Side-chain replacements in an antibody Fv directed at a pentatricopeptide repeat protein

The target was a pentatricopeptide repeat-containing protein from Pentapetalae, possibly a single domain of it. All structures and binding effects described here were computed, and none was measured.

Target sequence: MSRADSHCTPHAAAYALLVHGFCRNGFVLEALKVLRAMVGADMAPAADSRTRVYRSLLREARIGEAKELDAALRCVGDGGEGFGKVVNLLDRMIGNWVK

Starting design: VH: EVQLVESGGGLIQPGGSLRLSCVVSGFTLDHAVMSWIRQAPGKGLEWVSVIKTEGNTRYADSVKGRFTISRDSSQNTLYLQMNSLRAEDTAVYYCAREDDDGVAWGQGTLVTVSS VL: DIQMTQSPSPLSASVGDRVTITCQASQDFSNLLNWYQQKPGKAPKLLIHDASKLEAGVPSRFSGSGSGTDFTFTISSLQPEDIATYYCQQEGGGVLTFGGGTKVEIK

Modelled complex:
Amino acid sequence: MSRADSHCTPHAAAYALLVHGFCRNGFVLEALKVLRAMVGADMAPAADSRTRVYRSLLREARIGEAKELDAALRCVGDGGEGFGKVVNLLDRMIGNWVK
Amino acid sequence: EVQLVESGGGLIQPGGSLRLSCVVSGFTLDHAVMSWIRQAPGKGLEWVSVIKTEGNTRYADSVKGRFTISRDSSQNTLYLQMNSLRAEDTAVYYCAREDDDGVAWGQGTLVTVSS
Amino acid sequence: DIQMTQSPSPLSASVGDRVTITCQASQDFSNLLNWYQQKPGKAPKLLIHDASKLEAGVPSRFSGSGSGTDFTFTISSLQPEDIATYYCQQEGGGVLTFGGGTKVEIK
Repeated sequence: MSRADSHCTPHAAAYALLVHGFCRNGFVLEALKVLRAMVGADMAPAADSRTRVYRSLLREARIGEAKELDAALRCVGDGGEGFGKVVNLLDRMIGNWVK
Repeated sequence: EVQLVESGGGLIQPGGSLRLSCVVSGFTLDHAVMSWIRQAPGKGLEWVSVIKTEGNTRYADSVKGRFTISRDSSQNTLYLQMNSLRAEDTAVYYCAREDDDGVAWGQGTLVTVSS
Repeated sequence: DIQMTQSPSPLSASVGDRVTITCQASQDFSNLLNWYQQKPGKAPKLLIHDASKLEAGVPSRFSGSGSGTDFTFTISSLQPEDIATYYCQQEGGGVLTFGGGTKVEIK
């Protein structure tokens, strides 16, 4: 408990601020890149960050991607699986991003 | 403090054109998702158009092909160019900033389309 | 197309009554629904965002709940200053979609 909690990640709050700031300003691609960095570092995004990215993807009319990503993010942390799947999904979304 | 001020409304005949302006302050226009929303007299709220940070635009079917949303970030101004106006376009037009914590609204400008 | 069905419209109630307004969306966009109050001659005022998150300065007698397609807005004890038209608004598909409105009047 104390060992993992005390040094787990002070960076989670910083990542959340970046995700929220990018979403607020309409920079959805940059928000996805921050999520990619979080998940790649084995950090599970908080529910509020998931909601903001979901909304931003809906605002871009990316409904299928929004639902797929949200479902994948909800599975992160359950038994340690799911991080790799989310990373692969985010890499695909970022790589195929067309403005 | 976020402020949005619409102007450019007035009386116009059917088939005419008007350009609405929305001057903003308290935020960077380039980094905002901006919408026009209208309300016909005695009626409900109707979304009209949106412009995204990267310049992508969308329109309600009722105005598509006739209205154009644009912005000039150097003047902190959002525009709605309205062409081929019809009586059913008569409304108060609001500009709005969409945010993850809600929507900020201007006070509106009245457009009346009547012969 | 996203459709929002709002009921009742209109609504009459006495001061102190519990008032309930519902909104039903044609598509599931999770909890991305806002509630607005509009008084005559004024722009709409946001009261609740994301179904249940009360805006700063909004009295606690206002509340919202729901997710998916069914949403509820409640005034726990109606006050005279609450006479207004109330709108739900959902985000989805890159657009804002509004309900038809509920005019709340005092009996």

Numbering runs sequentially along each chain. Binder residues are marked VH or VL, and unmarked residues belong to the target.

The starting Fv sat against a largely helical, arginine-rich surface. VH Asp100 formed salt bridges with Arg52, Arg55 and Arg59, VL Glu91 with Arg55 and Arg59, and VL Asp50 with Arg55. Alongside, VL Phe29 lay against Leu58 and Ile63, and VL Leu32 against Tyr54 and Arg55. CDR-H2 was hydrogen-bonded to the target's backbone at Asn25 and Arg59.

1. VL Gly94→Tyr replaced a CDR-L3 residue that shared a backbone hydrogen bond with Leu58. The mutant was predicted to bind worse and was dropped. The tyrosine lay against Ala61 and Ile63, but the hydrogen bond was gone and VL Asp50 now approached the like-charged Asp48. The added surface probably did not repay these costs.

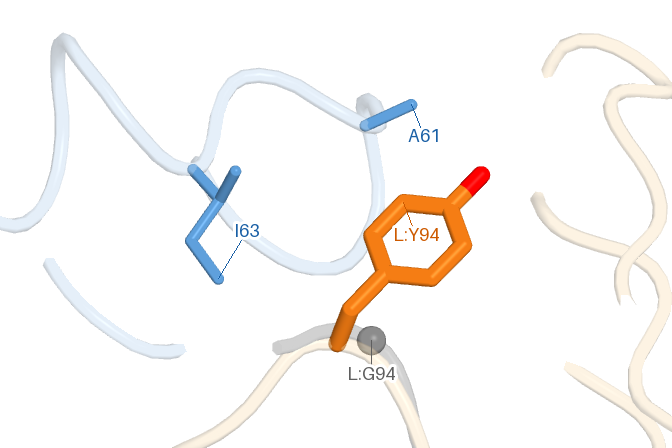
VL Gly94→Tyr near Ala61 and Ile63, with the old binder overlaid on the new pose (old side chain gray, new orange, target residues blue). Dashes in these pictures mark polar contacts in a single prediction; the discussion ignores those that don't recur across predictions.

2. VH Glu54→Asn was combined with VL Gly93→Lys. The CDR-H2 glutamate had sat near the like-charged Glu60, and the glycine had grazed Leu58, Ala61 and Ile63. The mutant was expected to associate less readily than the starting design. It could not be placed reliably on the target, and neither replacement could be blamed individually.

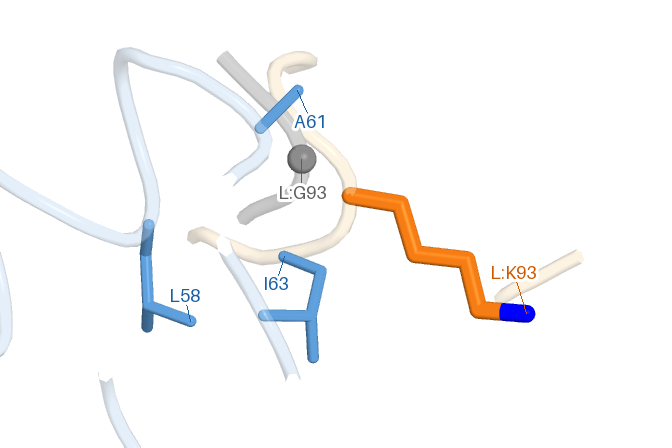
VL Gly93→Lys with Leu58, Ala61 and Ile63.

3. VH Glu54→Ser changed the same neighbor of Glu60, this time alone. In the prediction, the binder held the target less tightly. Serine made only marginal contact with Glu60, which suggested that removing the like charge was not enough when a short side chain offered little in exchange.

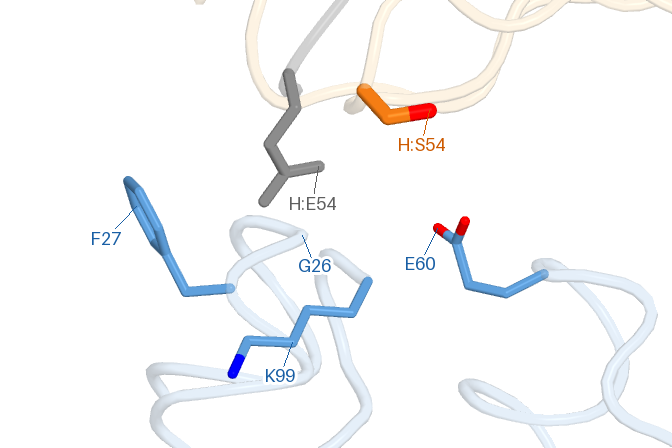
VH Glu54→Ser with Gly26, Phe27, Glu60 and Lys99.

4. VL Phe29→Leu altered the CDR-L1 residue resting on Leu58 and Ile63. The result was a weaker predicted binder, with no dependable pose. Leucine is also hydrophobic, but it may have lacked the ring's reach over this patch, or supported the loop less well.

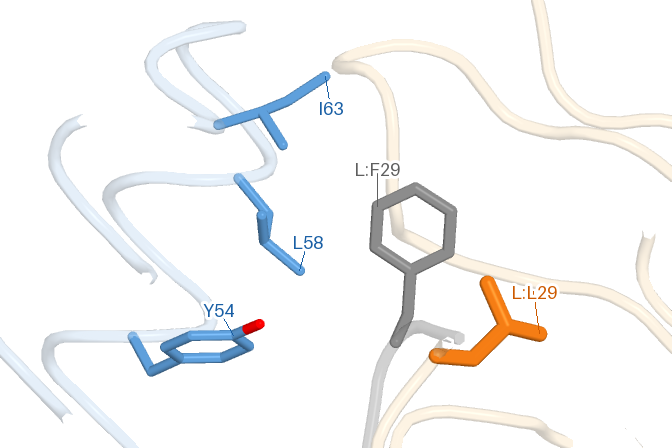
VL Phe29→Leu with Tyr54, Leu58 and Ile63.

5. VH Arg58→Gly removed a CDR-H2 side chain that only brushed Ala61. Computed binding showed no real gain or loss, and the starting design was retained. Glycine made no lasting contact, so the arginine had apparently contributed little.

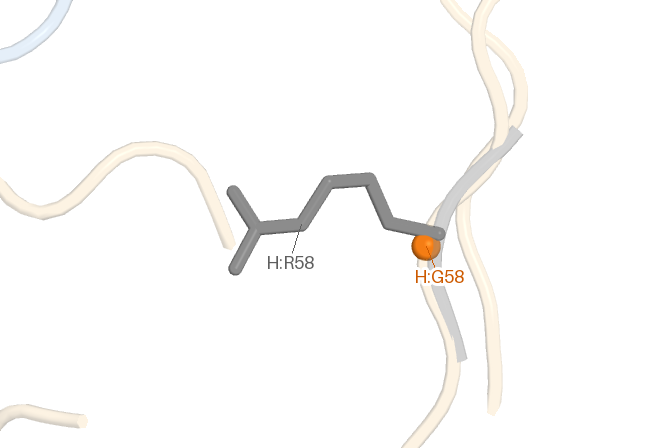
VH Arg58→Gly, with the old binder overlaid on the new pose and no target residue near enough to draw.

6. VL Gly92→Asp changed a CDR-L3 residue in light contact with Leu58. The mutant was predicted to associate far less readily, and its position on the target was uncertain. A side chain here may have crowded the hydrophobic patch or disturbed a loop shape that depended on glycine.

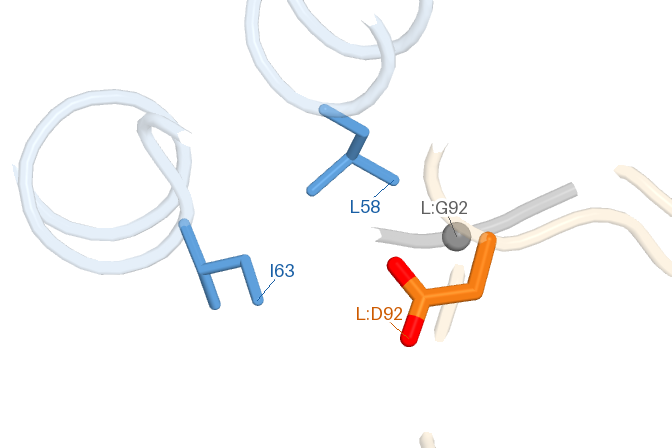
VL Gly92→Asp with Leu58 and Ile63.

7. VH Arg97→Tyr accompanied VL Glu91→Asp. The CDR-H3 arginine had no persistent target contact, whereas the glutamate lay against Arg55 and paired with it and Arg59. Together the replacements were expected to loosen binding, and no trustworthy pose emerged. The shorter acid may have reached the arginines poorly, although the tyrosine could also have been responsible.

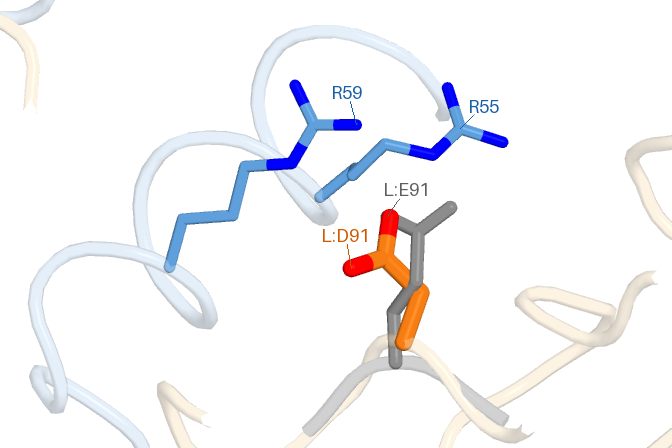
VL Glu91→Asp with Arg55 and Arg59, the mutant overlaid on the earlier design's pose.

8. VH Glu54→Arg reversed the charge facing Glu60. This gave a stronger predicted binder, which became the best design so far. The arginine formed a salt bridge with Glu60. VH Lys52 and VH Thr53 gained contacts with Arg59, and VL Ser30 a hydrogen bond to Thr51. Unlike serine, the long cation could engage the acid, which probably helped seat CDR-H2.

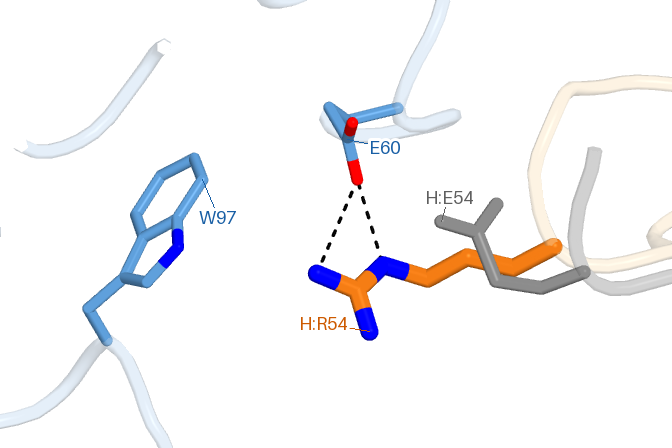
VH Glu54→Arg with Glu60 and Trp97, the old binder overlaid on the new pose.

9. VH Lys52→Ile was paired with VH Asp101→Glu. The lysine had lain against Arg59 and hydrogen-bonded to the Leu58 backbone, and the CDR-H3 aspartate had paired with Arg24. The mutant was computed to bind worse and was discarded. The glutamate bridged Arg24 and Arg52, but isoleucine scarcely reached Arg59 and Glu60. The pose shifted, and VH Thr53, Arg54 and Asn56 lost contacts with the Arg59–Ala61 stretch, plausibly outweighing the gains.

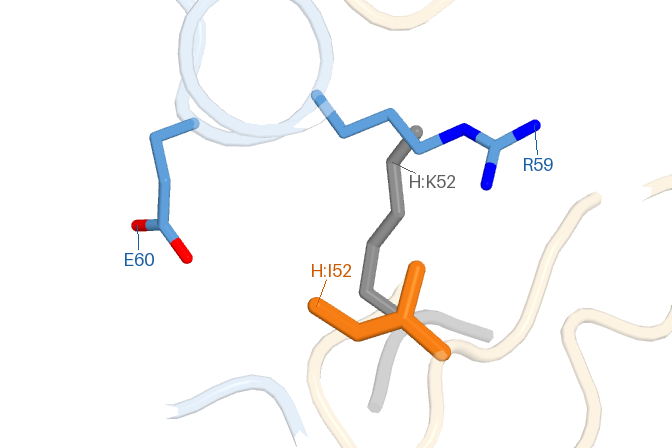
VH Lys52→Ile with Arg59 and Glu60, the old binder overlaid on the new pose.

10. VH Arg58→Pro was made with VH Asp100→Tyr. The arginine had grazed Ile63, while the aspartate had paired with Arg52 and Arg55. The mutant was predicted to associate about as readily as the best design so far, and was not adopted. Proline made no lasting contact. Tyrosine lay against Cys23, Arg24 and Arg52 and hydrogen-bonded to Arg52, perhaps compensating for the lost salt bridges.

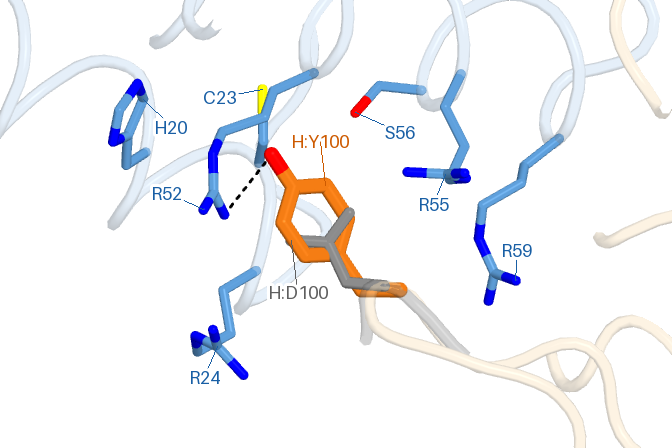
VH Asp100→Tyr with His20, Cys23, Arg24, Arg52, Arg55, Ser56 and Arg59.

11. VL Asp28→Glu was combined with VL Gly92→Leu. The CDR-L1 aspartate had paired with Arg74, and the glycine backbone had hydrogen-bonded to Tyr54. Modelled binding became far less tight. Leucine reached Ile63, but the glutamate found no stable partner, and a shift in pose cost VH Lys52 and Thr53 their hold on Leu58 and Arg59. With mutant 6, this suggested that VL position 92 had little tolerance for a side chain, though the glutamate may have contributed.

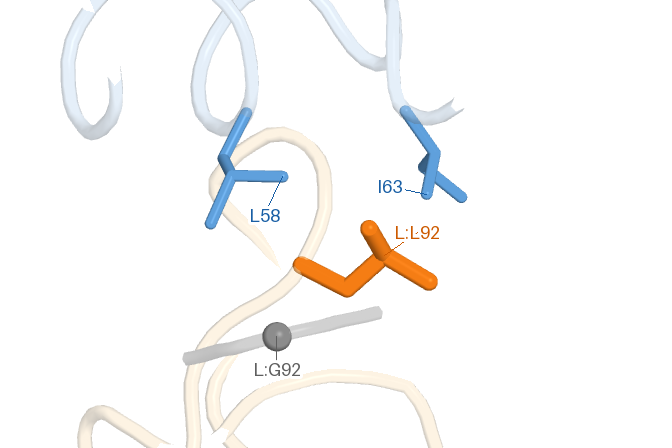
VL Gly92→Leu with Leu58 and Ile63, the old binder overlaid on the new pose.

12. VH Val33→Ser changed a CDR-H1 residue lying against Arg59. It made a stronger predicted binder and was carried forward. Serine kept that contact, while VH Arg54 exchanged its salt bridge for a hydrogen bond to the Glu60 backbone and approached the like-charged Arg62. Hydrogen bonds from VH Asp99 and VL Ser30 were lost. These contacts did not readily explain the gain.

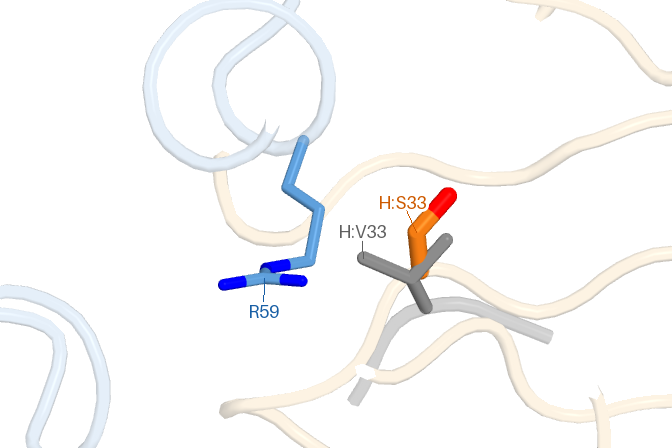
VH Val33→Ser with Arg59.

13. VH Lys52→Phe accompanied VH Asn56→Gln. The lysine had hydrogen-bonded to the Leu58 backbone and lain against Arg59 and Ala61, and the asparagine had rested on Ala61. The mutant was predicted to bind better and became the best design so far. Phenylalanine covered Leu58, Arg59 and Ala61, glutamine stayed on Ala61, and VH Arg54 gained a hydrogen bond to the Val98 backbone. The ring may have spanned this surface better than isoleucine did, but neither replacement was tested alone.

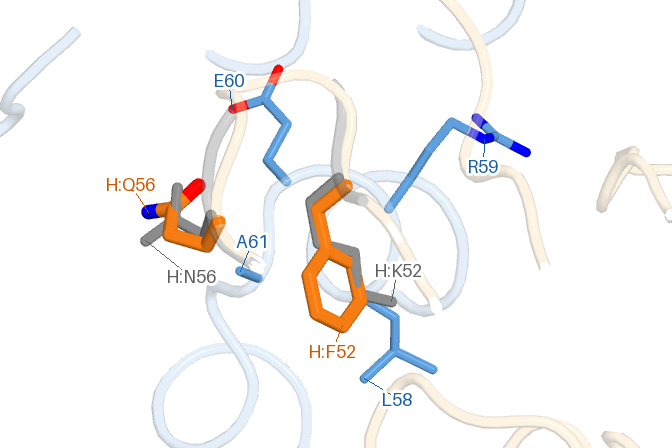
VH Lys52→Phe and VH Asn56→Gln with Leu58, Arg59, Glu60 and Ala61.

14. VH Arg54→Lys was paired with VH Asp101→Glu. The arginine had lain against Glu60 and Arg62 and hydrogen-bonded to the backbones of Glu60 and Val98, while the aspartate now only brushed Arg52. The mutant was expected to associate less readily and was set aside. Lysine touched Glu60 without either hydrogen bond, and the glutamate had no steady partner. The branched guanidinium group probably mattered beyond its charge, although the two effects were not separated.

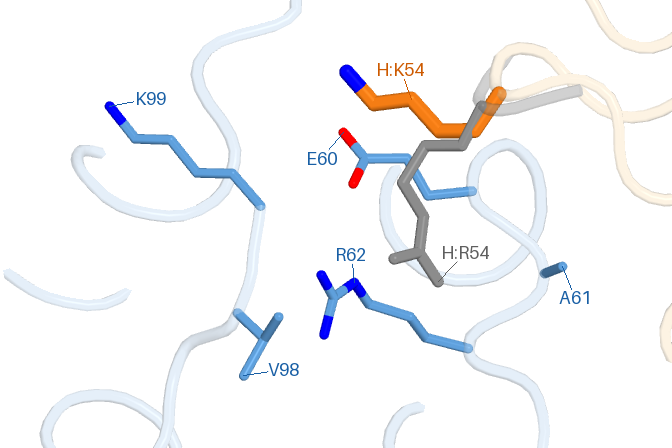
VH Arg54→Lys with Glu60, Ala61, Arg62, Val98 and Lys99.

15. VH Leu29→Tyr was made with VL Gly93→Gln. The CDR-H1 leucine had no lasting target contact, and the glycine had grazed Ile63. The pair was predicted to tighten binding and was kept. Tyrosine settled against Arg24 and Asn25, and VH His31 gained contacts with Gly26 and Arg59. Glutamine only skimmed Leu58, Ile63 and Lys67. Fuller engagement of CDR-H1 was a plausible but unisolated cause.

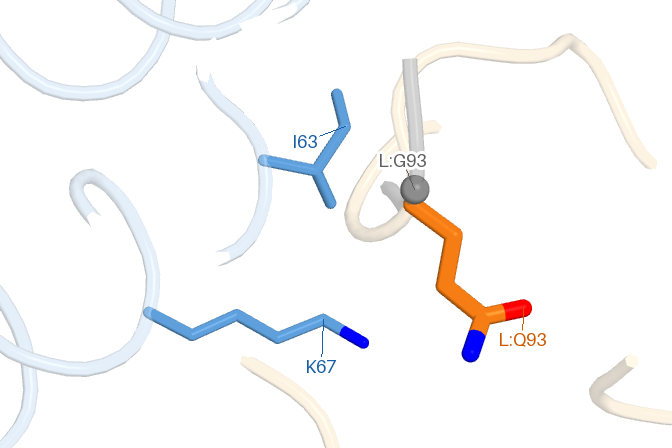
VL Gly93→Gln with Ile63 and Lys67.

Mutant 15 was the best design overall, carrying VH Leu29→Tyr, Val33→Ser, Lys52→Phe, Glu54→Arg and Asn56→Gln, with VL Gly93→Gln. It was predicted to bind far better than the starting design, and its interface was modelled with confidence.

Final design: VH: EVQLVESGGGLIQPGGSLRLSCVVSGFTYDHASMSWIRQAPGKGLEWVSVIFTRGQTRYADSVKGRFTISRDSSQNTLYLQMNSLRAEDTAVYYCAREDDDGVAWGQGTLVTVSS VL: DIQMTQSPSPLSASVGDRVTITCQASQDFSNLLNWYQQKPGKAPKLLIHDASKLEAGVPSRFSGSGSGTDFTFTISSLQPEDIATYYCQQEGQGVLTFGGGTKVEIK

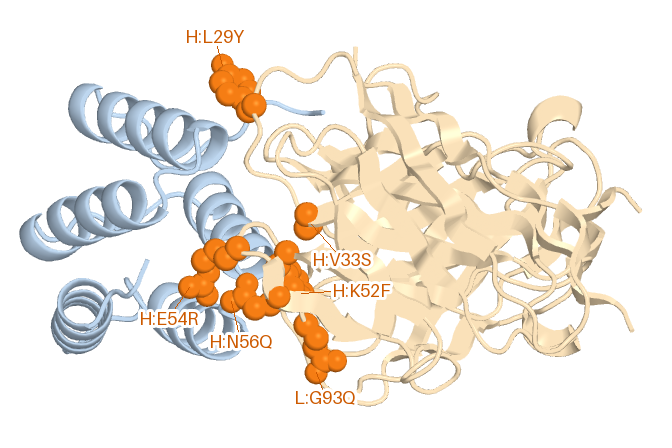
The final complex, with the target pale blue, the binder pale orange and the side chains that differ from the start shown as orange spheres.

The predictions favored a binder that met the target's arginines with acids: VH Glu98, VL Asp50 and VL Glu91 at Arg55, VH Asp100 at Arg52 and Arg59, and VH Asp101 at Arg24. Tyrosine was tolerated at VH 100. Around Leu58–Arg62, they favored arginine at VH 54, serine at VH 33 and phenylalanine at VH 52 together with glutamine at VH 56, while VH His31 and Thr53 supplied hydrogen bonds. Tyrosine at VH 29, introduced with glutamine at VL 93, extended the interface over Arg24 and Asn25. VH 58 appeared to matter little.

The predictions favored keeping VL Phe29, VL Gly94 and especially VL Gly92. They weighed against an acid or a short polar residue at VH 54 and, less certainly because these came in pairs, against lysine there, isoleucine at VH 52, glutamate at VH 101 and a shorter acid at VL 91.